Q: How does a small helical binder grip a site where exposed hydrophobic side chains lie across beta strands and loops, ringed by charges of both signs? The target is a bacterial CYTH domain-containing protein, and the binder has 64 residues.

Target: MSKQELKIGEQSKPRFEFRTFGQDFESARFRMARLSVPVPEKVWERHSAEVYILSRTNDINNTKIRDGKMDIKTYVQTVDGLEQWNPLMKGEFPMKREVLEQEVIPAFQVEMQLPDQAEFTLEAFLELVNAHPELQAVDVVKQRFGYMVNNTICEFGYVLINGAKVCTINSESTEVEDIKKTLAYTGLEGVENINYLQAIKRVTGMIRKPLAN

Starting binder: MERPEDVTDDDLKELLRWFKKEYSKDPEQLELFGLFLIVFYDDEDITPEISENIKKLVEEVLSE

Predicted starting complex, target first:
């Protein structure tokens, strides 16, 4: 099967990700650090405080807010257990009513009506989310460490989901086979793929299912 | 204290020069490193516009 090529600067290839969550990925993280080119340094560390918006019925649109900026990604497909997520929209608060109605709320997959206002601050919008019986805003605090392994972009992270500490580890690339080799190199073969939406639902009790370990 | 949010094109070029010096002059490896910085630092999706900008910065660094 011939490989599809993208024109430089015109299109990007689909990107795939393995990600999982659990209590301990120290061995995998150690292997990522040893295999990384370039060698990891403290500059490859990032911290963030974010809010994710969840609903029980939505498993395909990942809405997160950081520093007054909203980012929505949408699920496209799974190939060999690896997930493709595409950008859907980006926006900043204060946000116009029309953007919330046409681009944001449909991603939640719930019925939600906005008060008669032309524009909403982040605080005002989150109050509406928290008042909605089918929605939940969840605080997510991250400490992330980056690696480059086998031409894949990798991350290990400590994540607080509503204060509950978990670990996450991922590898992403346009090349599915490079991800699969990276999983083999780091001891992650056979580990359940758990995206952020699923992890947050499991930690908060919206889904009764354990993390990977 | 302000939280670092965005990597500027100048920041990217400095890191690309460092990578070129320490690891590889291969344009594809430099591009991958530039993309890593965007994905990791800014938690951004890779778009055609971002890919084109990274490629342009790599070309500039290699021509120095």
């Amino acid at each position: 099967m011939s490989k599809q090529e993208l024109k430089i600067g015109e299109q990007s290839k689909p990107r795939f990700e393995f990600r999982t969550f659990g209590q301990d990925f120290e061995s995998a993280r150690f292997r990522m650090a040893r295999l990384s080119v370039p060698v990891p340094e403290k500059v490859w560390e990032r911290h963030s405080a974010e809010v994710y918006i969840l609903s029980r019925t939505n498993d395909i649109n990942n809405t997160k807010i950081r520093d007054g900026k909203m980012d929505i990604k949408t699920y496209v497909q799974t190939v060999d257990g690896l997930e493709q997520w595409n950008p859907l929209m980006k926006g900043e608060f204060p946000m116009k009513r029309e953007v919330l109605e046409q681009e944001v709320i449909p991603a939640f997959q719930v019925e939600m009506q906005l008060p008669d206002q032309a524009e909403f601050t982040l605080e005002a919008f989150l109050e509406l989310v928290n008042a909605h019986p089918e929605l939940q805003a969840v605080d997510v605090v991250k400490q992330r460490f980056g690696y480059m392994v086998n031409n894949t972009i990798c991350e290990f992270g400590y994540v607080l989901i509503n204060g509950a500490k978990v670990c996450t580890i991922n590898s992403e690339s346009t090349e599915v086979e490079d991800i699969k080799k990276t999983l083999a190199y780091t001891g992650l073969e056979g580990v359940e793929n758990i995206n952020y939406l699923q992890a947050i639902k499991r930690v908060t009790g919206m889904i009764r299912k354990p993390l990977a370990n | 204290m302000e939280r670092p949010e965005d990597v500027t094109d100048d920041d990217l070029k400095e890191l690309l020069r460092w990578f070129k010096k320490e690891y590889s002059k291969d344009p594809e490896q430099l591009e991958l490193f530039g993309l890593f910085l965007i994905v990791f630092y800014d938690d951004e999706d890779i778009t055609p516009e971002i890919s084109e900008n990274i490629k342009k910065l790599v070309e500039e660094v290699l021509s120095e």

A: It has to cover the greasy surface while accommodating those charges. Every structure and binding outcome here is computed, not measured. Each round is compared with the reference, the best design so far.

Q: Binder Leu15, in helix 1, grazes target Trp44. In which direction does L15R push binding?

A: Nowhere, by prediction, so the reference stays. Arginine only brushes target Val43, suggesting a peripheral position.

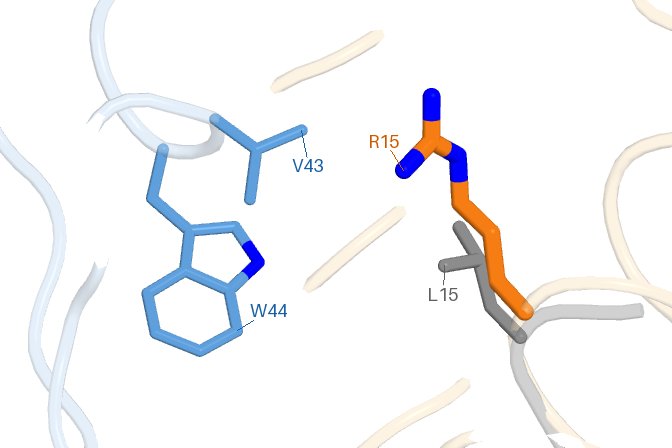
L15R with target Val43 and Trp44; in close-ups the old side chain is gray, the new one orange and target residues blue. The close-ups each come from a single predicted structure, whose polar contacts are dashed; the text counts only contacts that most of the models share.

Q: Binder Leu32, in helix 2, rests against target Met148 and Asn151. Can I order L32H without losing binding?

A: Yes, predicted binding holds steady. Histidine keeps both contacts, but without a gain it is not carried forward.

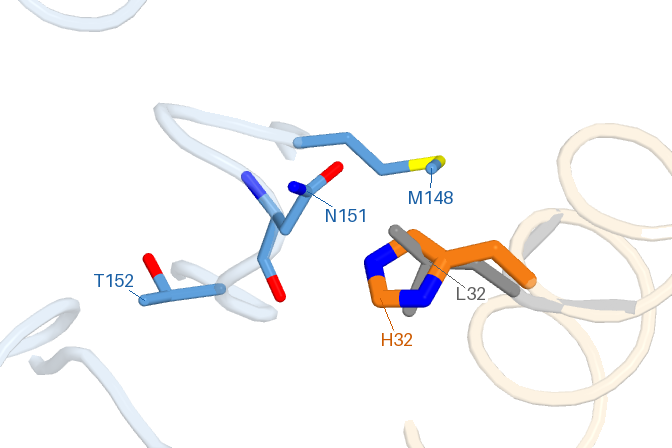
L32H with target Met148, Asn151 and Thr152.

Q: Binder Phe40, in helix 2, nestles among target Trp44 to Arg46 and Arg144 to Gly146, with a backbone hydrogen bond to Arg144. What happens with F40P?

A: Predicted binding falls sharply, so Phe40 stays. No reliable pose emerges. Proline removes the aromatic ring and probably distorts the helix too.

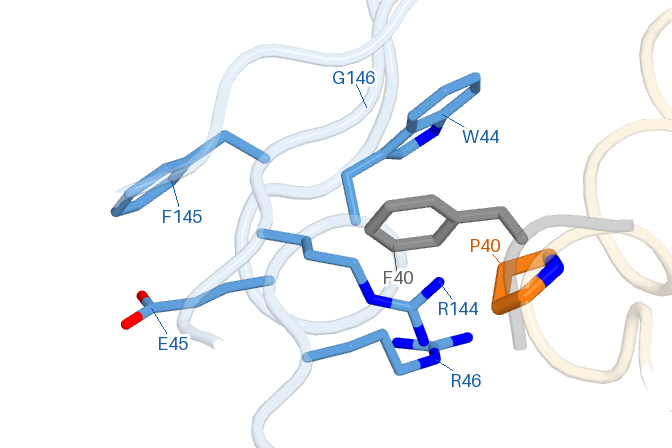
F40P with target Trp44 to Arg46 and Arg144 to Gly146.

Q: Binder Glu52, in helix 3, has no lasting target contact. Is my colleague right that E52T binds more poorly?

A: No, predicted binding is comparable, and the reference stands. Threonine makes no lasting contact either, though some contacts with target Pro38 and Val39 disappear elsewhere.

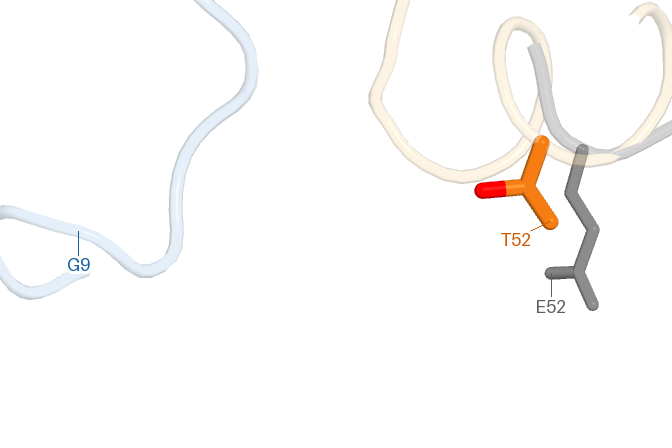
E52T with target Gly9.

Q: Neighboring binder Ser51 also lacks a steady partner. Which way does S51E push binding?

A: Upward, in the prediction, making this the reference. Glutamate just reaches target Ser12, so its extra length may help.

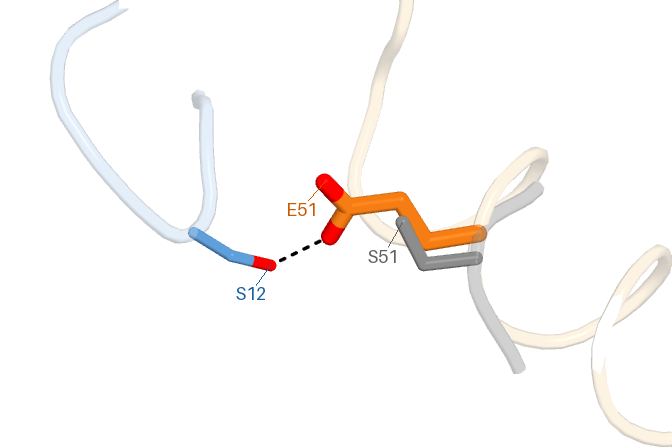
S51E with target Ser12.

Q: Binder Gln29, in helix 2, hydrogen-bonds to target Asn151. Can I safely order Q29F?

A: No, binding is expected to drop steeply, so Gln29 remains. Phenylalanine grazes target Gln4 in a different binder pose. The rigid ring may fit the original arrangement poorly.

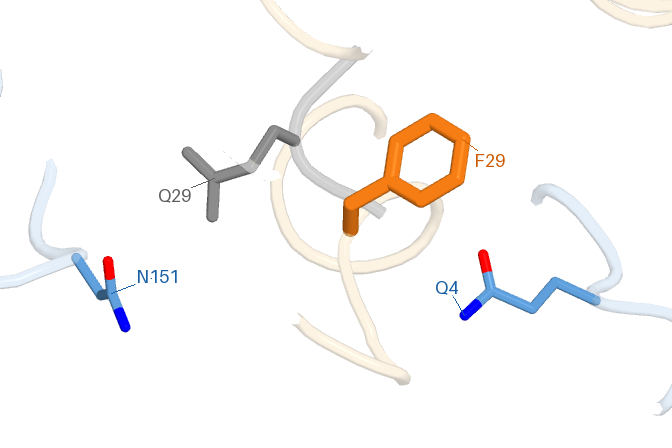
Q29F with target Gln4 and Asn151.

Q: In helix 2, binder Phe36 covers target Gly146 to Met148 and Ile153. Binder Tyr41 lies against target Val43, Trp44 and Arg46, hydrogen-bonding with Val43 and Arg46. What happens with F36V plus Y41V?

A: Predicted binding goes far down, and neither is kept. Binder Val36 retains only target Met148 and Ile153, and binder Val41 only target Arg46. Lost aromatic surface is a likely cause, though this round cannot divide the blame.

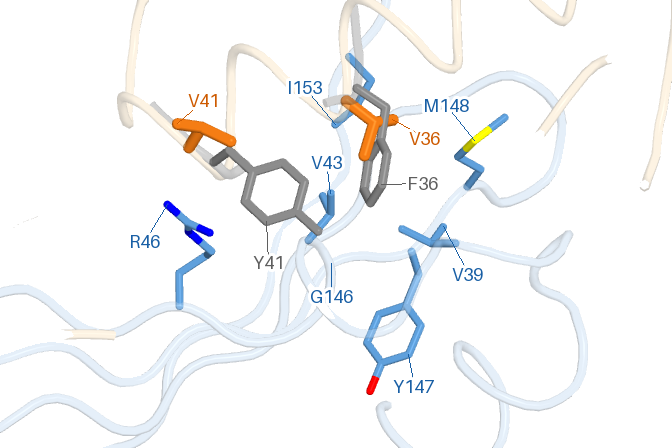
F36V and Y41V with target Val43, Arg46, Met148, Ile153 and nearby residues.

Q: Binder Arg3, in a loop, touches target Arg46 and sits near the like charges of both Arg46 and Arg66. Binder Gln29 bonds to target Asn151. Does R3S with Q29D weaken binding, as my colleague thinks?

A: Yes, the prediction agrees, so the pair is dropped. Binder Ser3 skims target His47, and binder Asp29 has no steady partner. Binder Pro4 gains a backbone hydrogen bond to target Arg46, while binder Asp43 loses its salt bridge to target Arg66. Either mutation could be responsible.

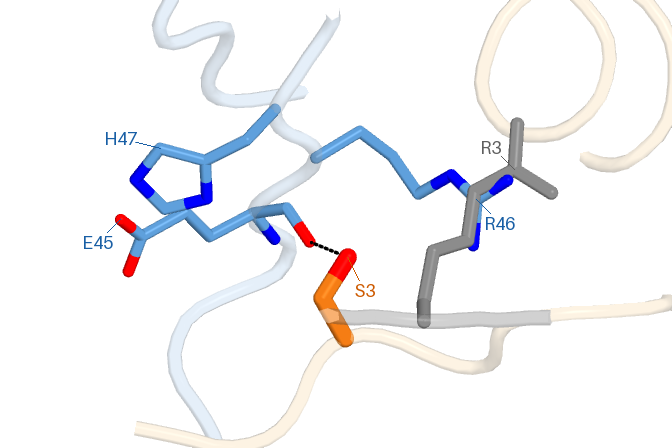
R3S with target Glu45, Arg46 and His47, the old binder laid onto the new pose.

Q: With binder Arg3 still beside those target arginines, where does R3V alone push binding?

A: Upward, by prediction, and it joins the reference. Valine has no steady target contact, while binder Glu5 gains a backbone hydrogen bond to target Arg46. Relief of charge repulsion is a plausible reason.

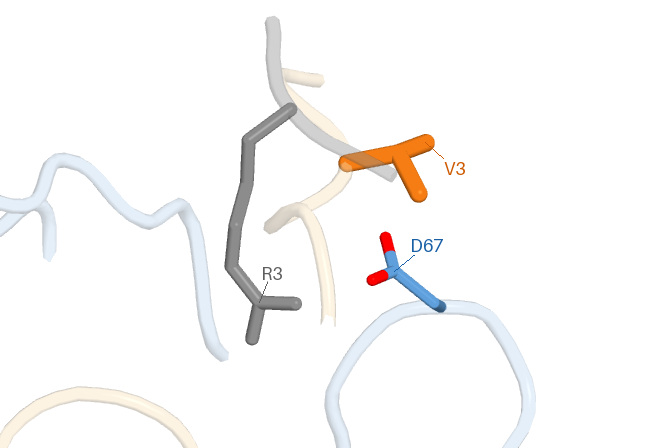
R3V with target Asp67, the old binder laid onto the new pose.

Q: Binder Val39, in helix 2, leans on target Ile153 and Glu172. Can I order V39K without worry?

A: No, predicted binding drops, so valine stays. Lysine keeps both contacts and forms a salt bridge with target Glu172, but approaches target Lys73. Repulsion and the cost of partly burying a charge may outweigh the bridge.

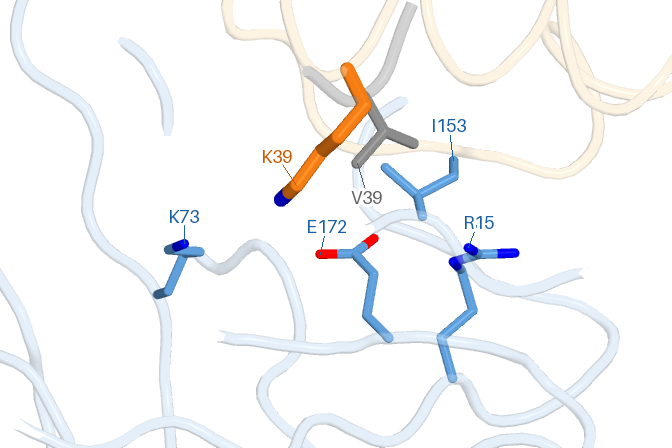
V39K with target Arg15, Lys73, Ile153 and Glu172.

Q: Binder Glu51 now hydrogen-bonds to target Ser12. What happens with E51V?

A: Computed binding falls a long way, so Glu51 is retained. Valine makes no lasting contact, and binder Glu5 loses its bond to target Arg46. This position seems to reward a long polar side chain.

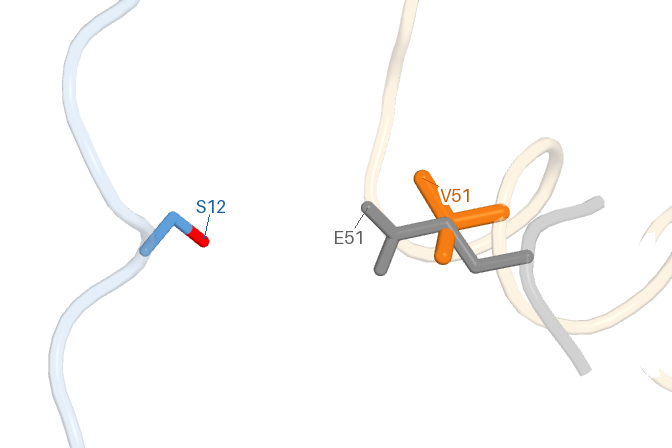
E51V with target Ser12.

Q: Binder Gln29 bonds to target Asn151, and binder Leu37, also in helix 2, touches target Val43. My colleague expects Q29M with L37Y to bind more poorly. Do you?

A: No, predicted binding is comparable, leaving the reference unchanged. Binder Met29 brushes target Val37, and binder Tyr37 has no steady contact. The bond to target Asn151 appears dispensable, at least in this pairing.

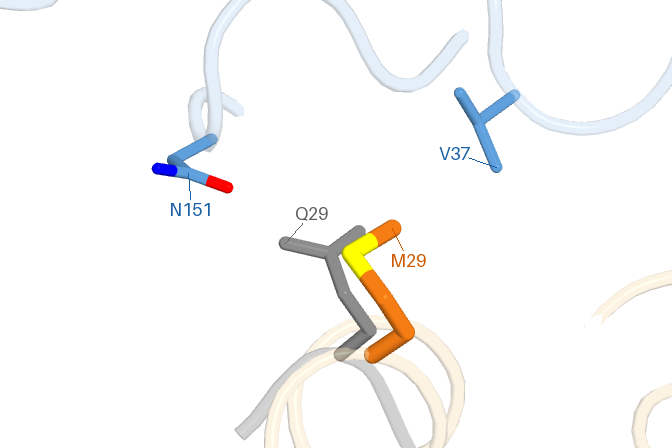
Q29M with target Val37 and Asn151.

Q: Binder Tyr41 rests on target Val43 and Arg46, with a backbone hydrogen bond to the latter. In which direction does Y41F push binding?

A: Downward, in the prediction, so tyrosine stays. Phenylalanine touches target Trp44 and Arg46 but loses Val43 and the hydrogen bond. The hydroxyl may help seat the ring.

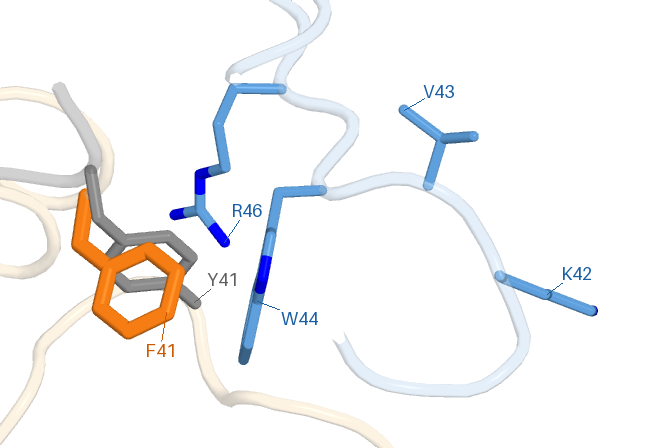
Y41F with target Lys42, Val43, Trp44 and Arg46.

Q: Starting from those same tyrosine contacts, can I order Y41Q without losing binding?

A: No, a large loss is predicted, and it is set aside. Glutamine touches and hydrogen-bonds to target Arg46 but gives up target Val43. Polarity alone apparently cannot replace the ring.

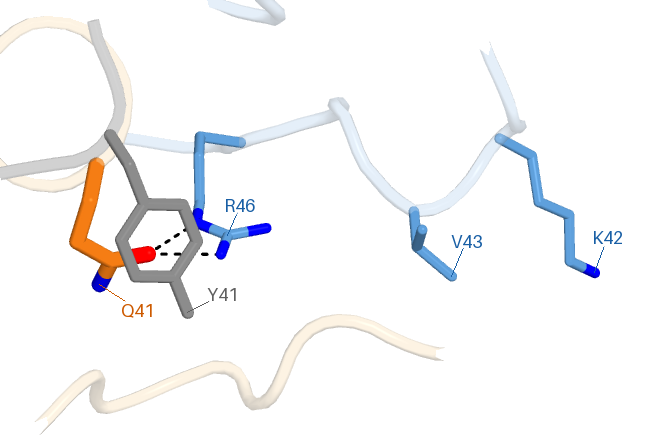
Y41Q with target Lys42, Val43 and Arg46.

Q: In helix 2, binder Leu35 grazes target Ile153, and binder Asp42 grazes target Arg66. What happens with L35T plus D42N?

A: Predicted binding goes up, and both enter the reference. Binder Thr35 settles against target Ile153, and binder Asn42 lightly touches target Arg46 and Arg66. Binder Asp6 gains salt bridges to both arginines, while binder Asp43 and Glu44 lose theirs to target Arg66 and Lys90, respectively. Closer packing or rearranged charge pairs may help, but neither mutation can be credited alone.

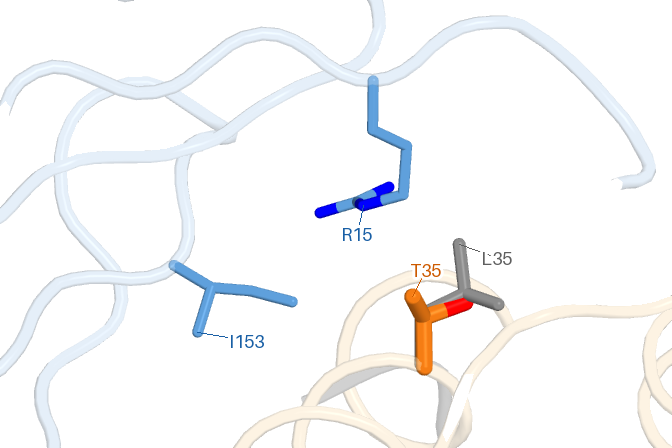
L35T with target Arg15 and Ile153.

Q: Binder Leu37 still contacts target Val43. Is my colleague right that L37R weakens binding?

A: Yes, greatly so in the prediction, and Leu37 stays. Arginine keeps that contact, but binder Asp6 loses its salt bridges and binder Thr35 leaves target Ile153. Since tyrosine is tolerated here alongside Q29M, charge seems a likelier problem than size.

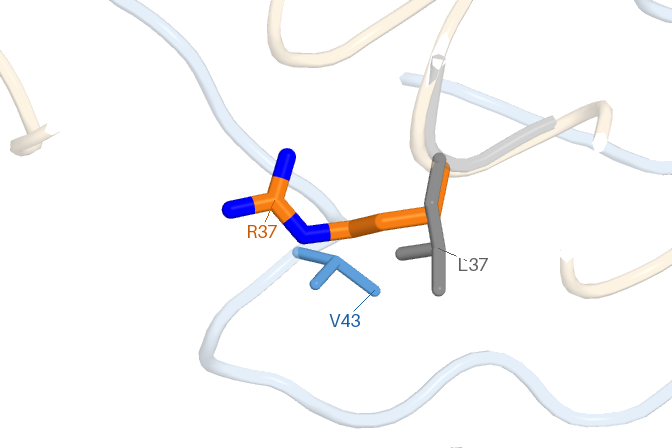
L37R with target Val43.

Q: Binder Trp18, in helix 1, lies against target Pro40. Which way does W18Y push binding?

A: Predicted binding stays put, as does the reference. Tyrosine only skims target Glu41, while binder Phe19 and Phe33 shift onto target Pro38, perhaps compensating.

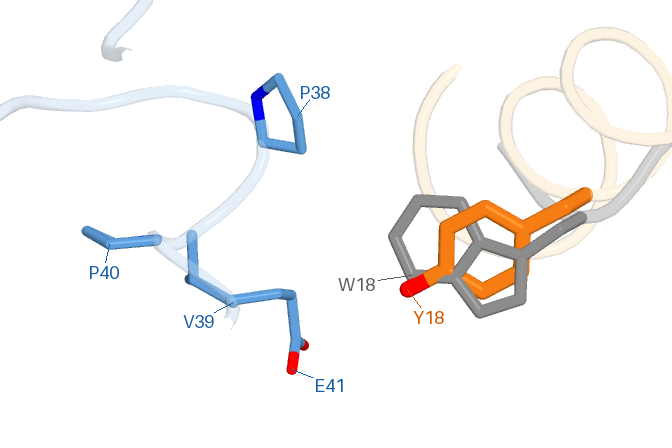
W18Y with target Pro38 to Glu41.

Q: Binder Thr47, in a loop, brushes target Glu10 and Ser12. Can I safely order T47S?

A: Yes, binding is expected to hold, though the reference keeps threonine. Serine lightly touches target Gln11 and Ser12, suggesting that the methyl group matters little.

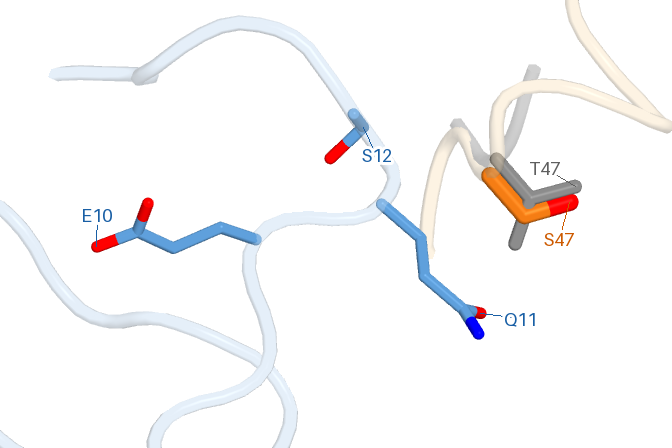
T47S with target Glu10, Gln11 and Ser12.

Q: Which design ranks best overall?

A: The one carrying R3V, L35T, D42N and S51E. It is predicted to bind far better than the start, with a confidently modelled interface.

Its sequence: MEVPEDVTDDDLKELLRWFKKEYSKDPEQLELFGTFLIVFYNDEDITPEIEENIKKLVEEVLSE

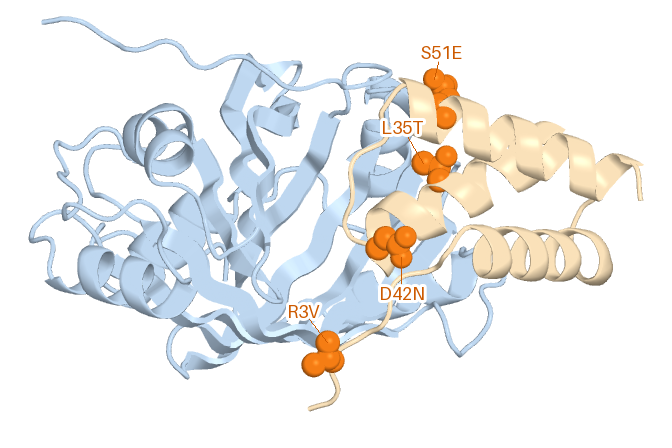
The final complex, with the target pale blue, the binder pale orange and side chains that differ from the start as orange spheres.

Q: What does this target want from a binder?

A: The predictions favor an aromatic core on binder helix 2. Phe36 and Phe40 cover the target strand from Arg144 to Met148, although Phe36 is only varied in a pair. Binder Tyr41 meets target Val43 and Arg46, and does best with both ring and hydroxyl. Beside this core, uncharged residues are favored at binder positions 37 and 39.

At the rim, the predictions favor binder Glu51 reaching target Ser12, and valine over arginine at binder position 3. They also favor Thr35 with Asn42, a background in which binder Asp6 pairs with the target arginines. Binder positions 15, 18, 32, 47 and 52 tolerate the substitutions tried.

They disfavor proline at binder position 40, shrinking the core aromatics, phenylalanine at 29, valine at 51, and positive charge at 3, 37 or 39, even where that charge gains a salt bridge.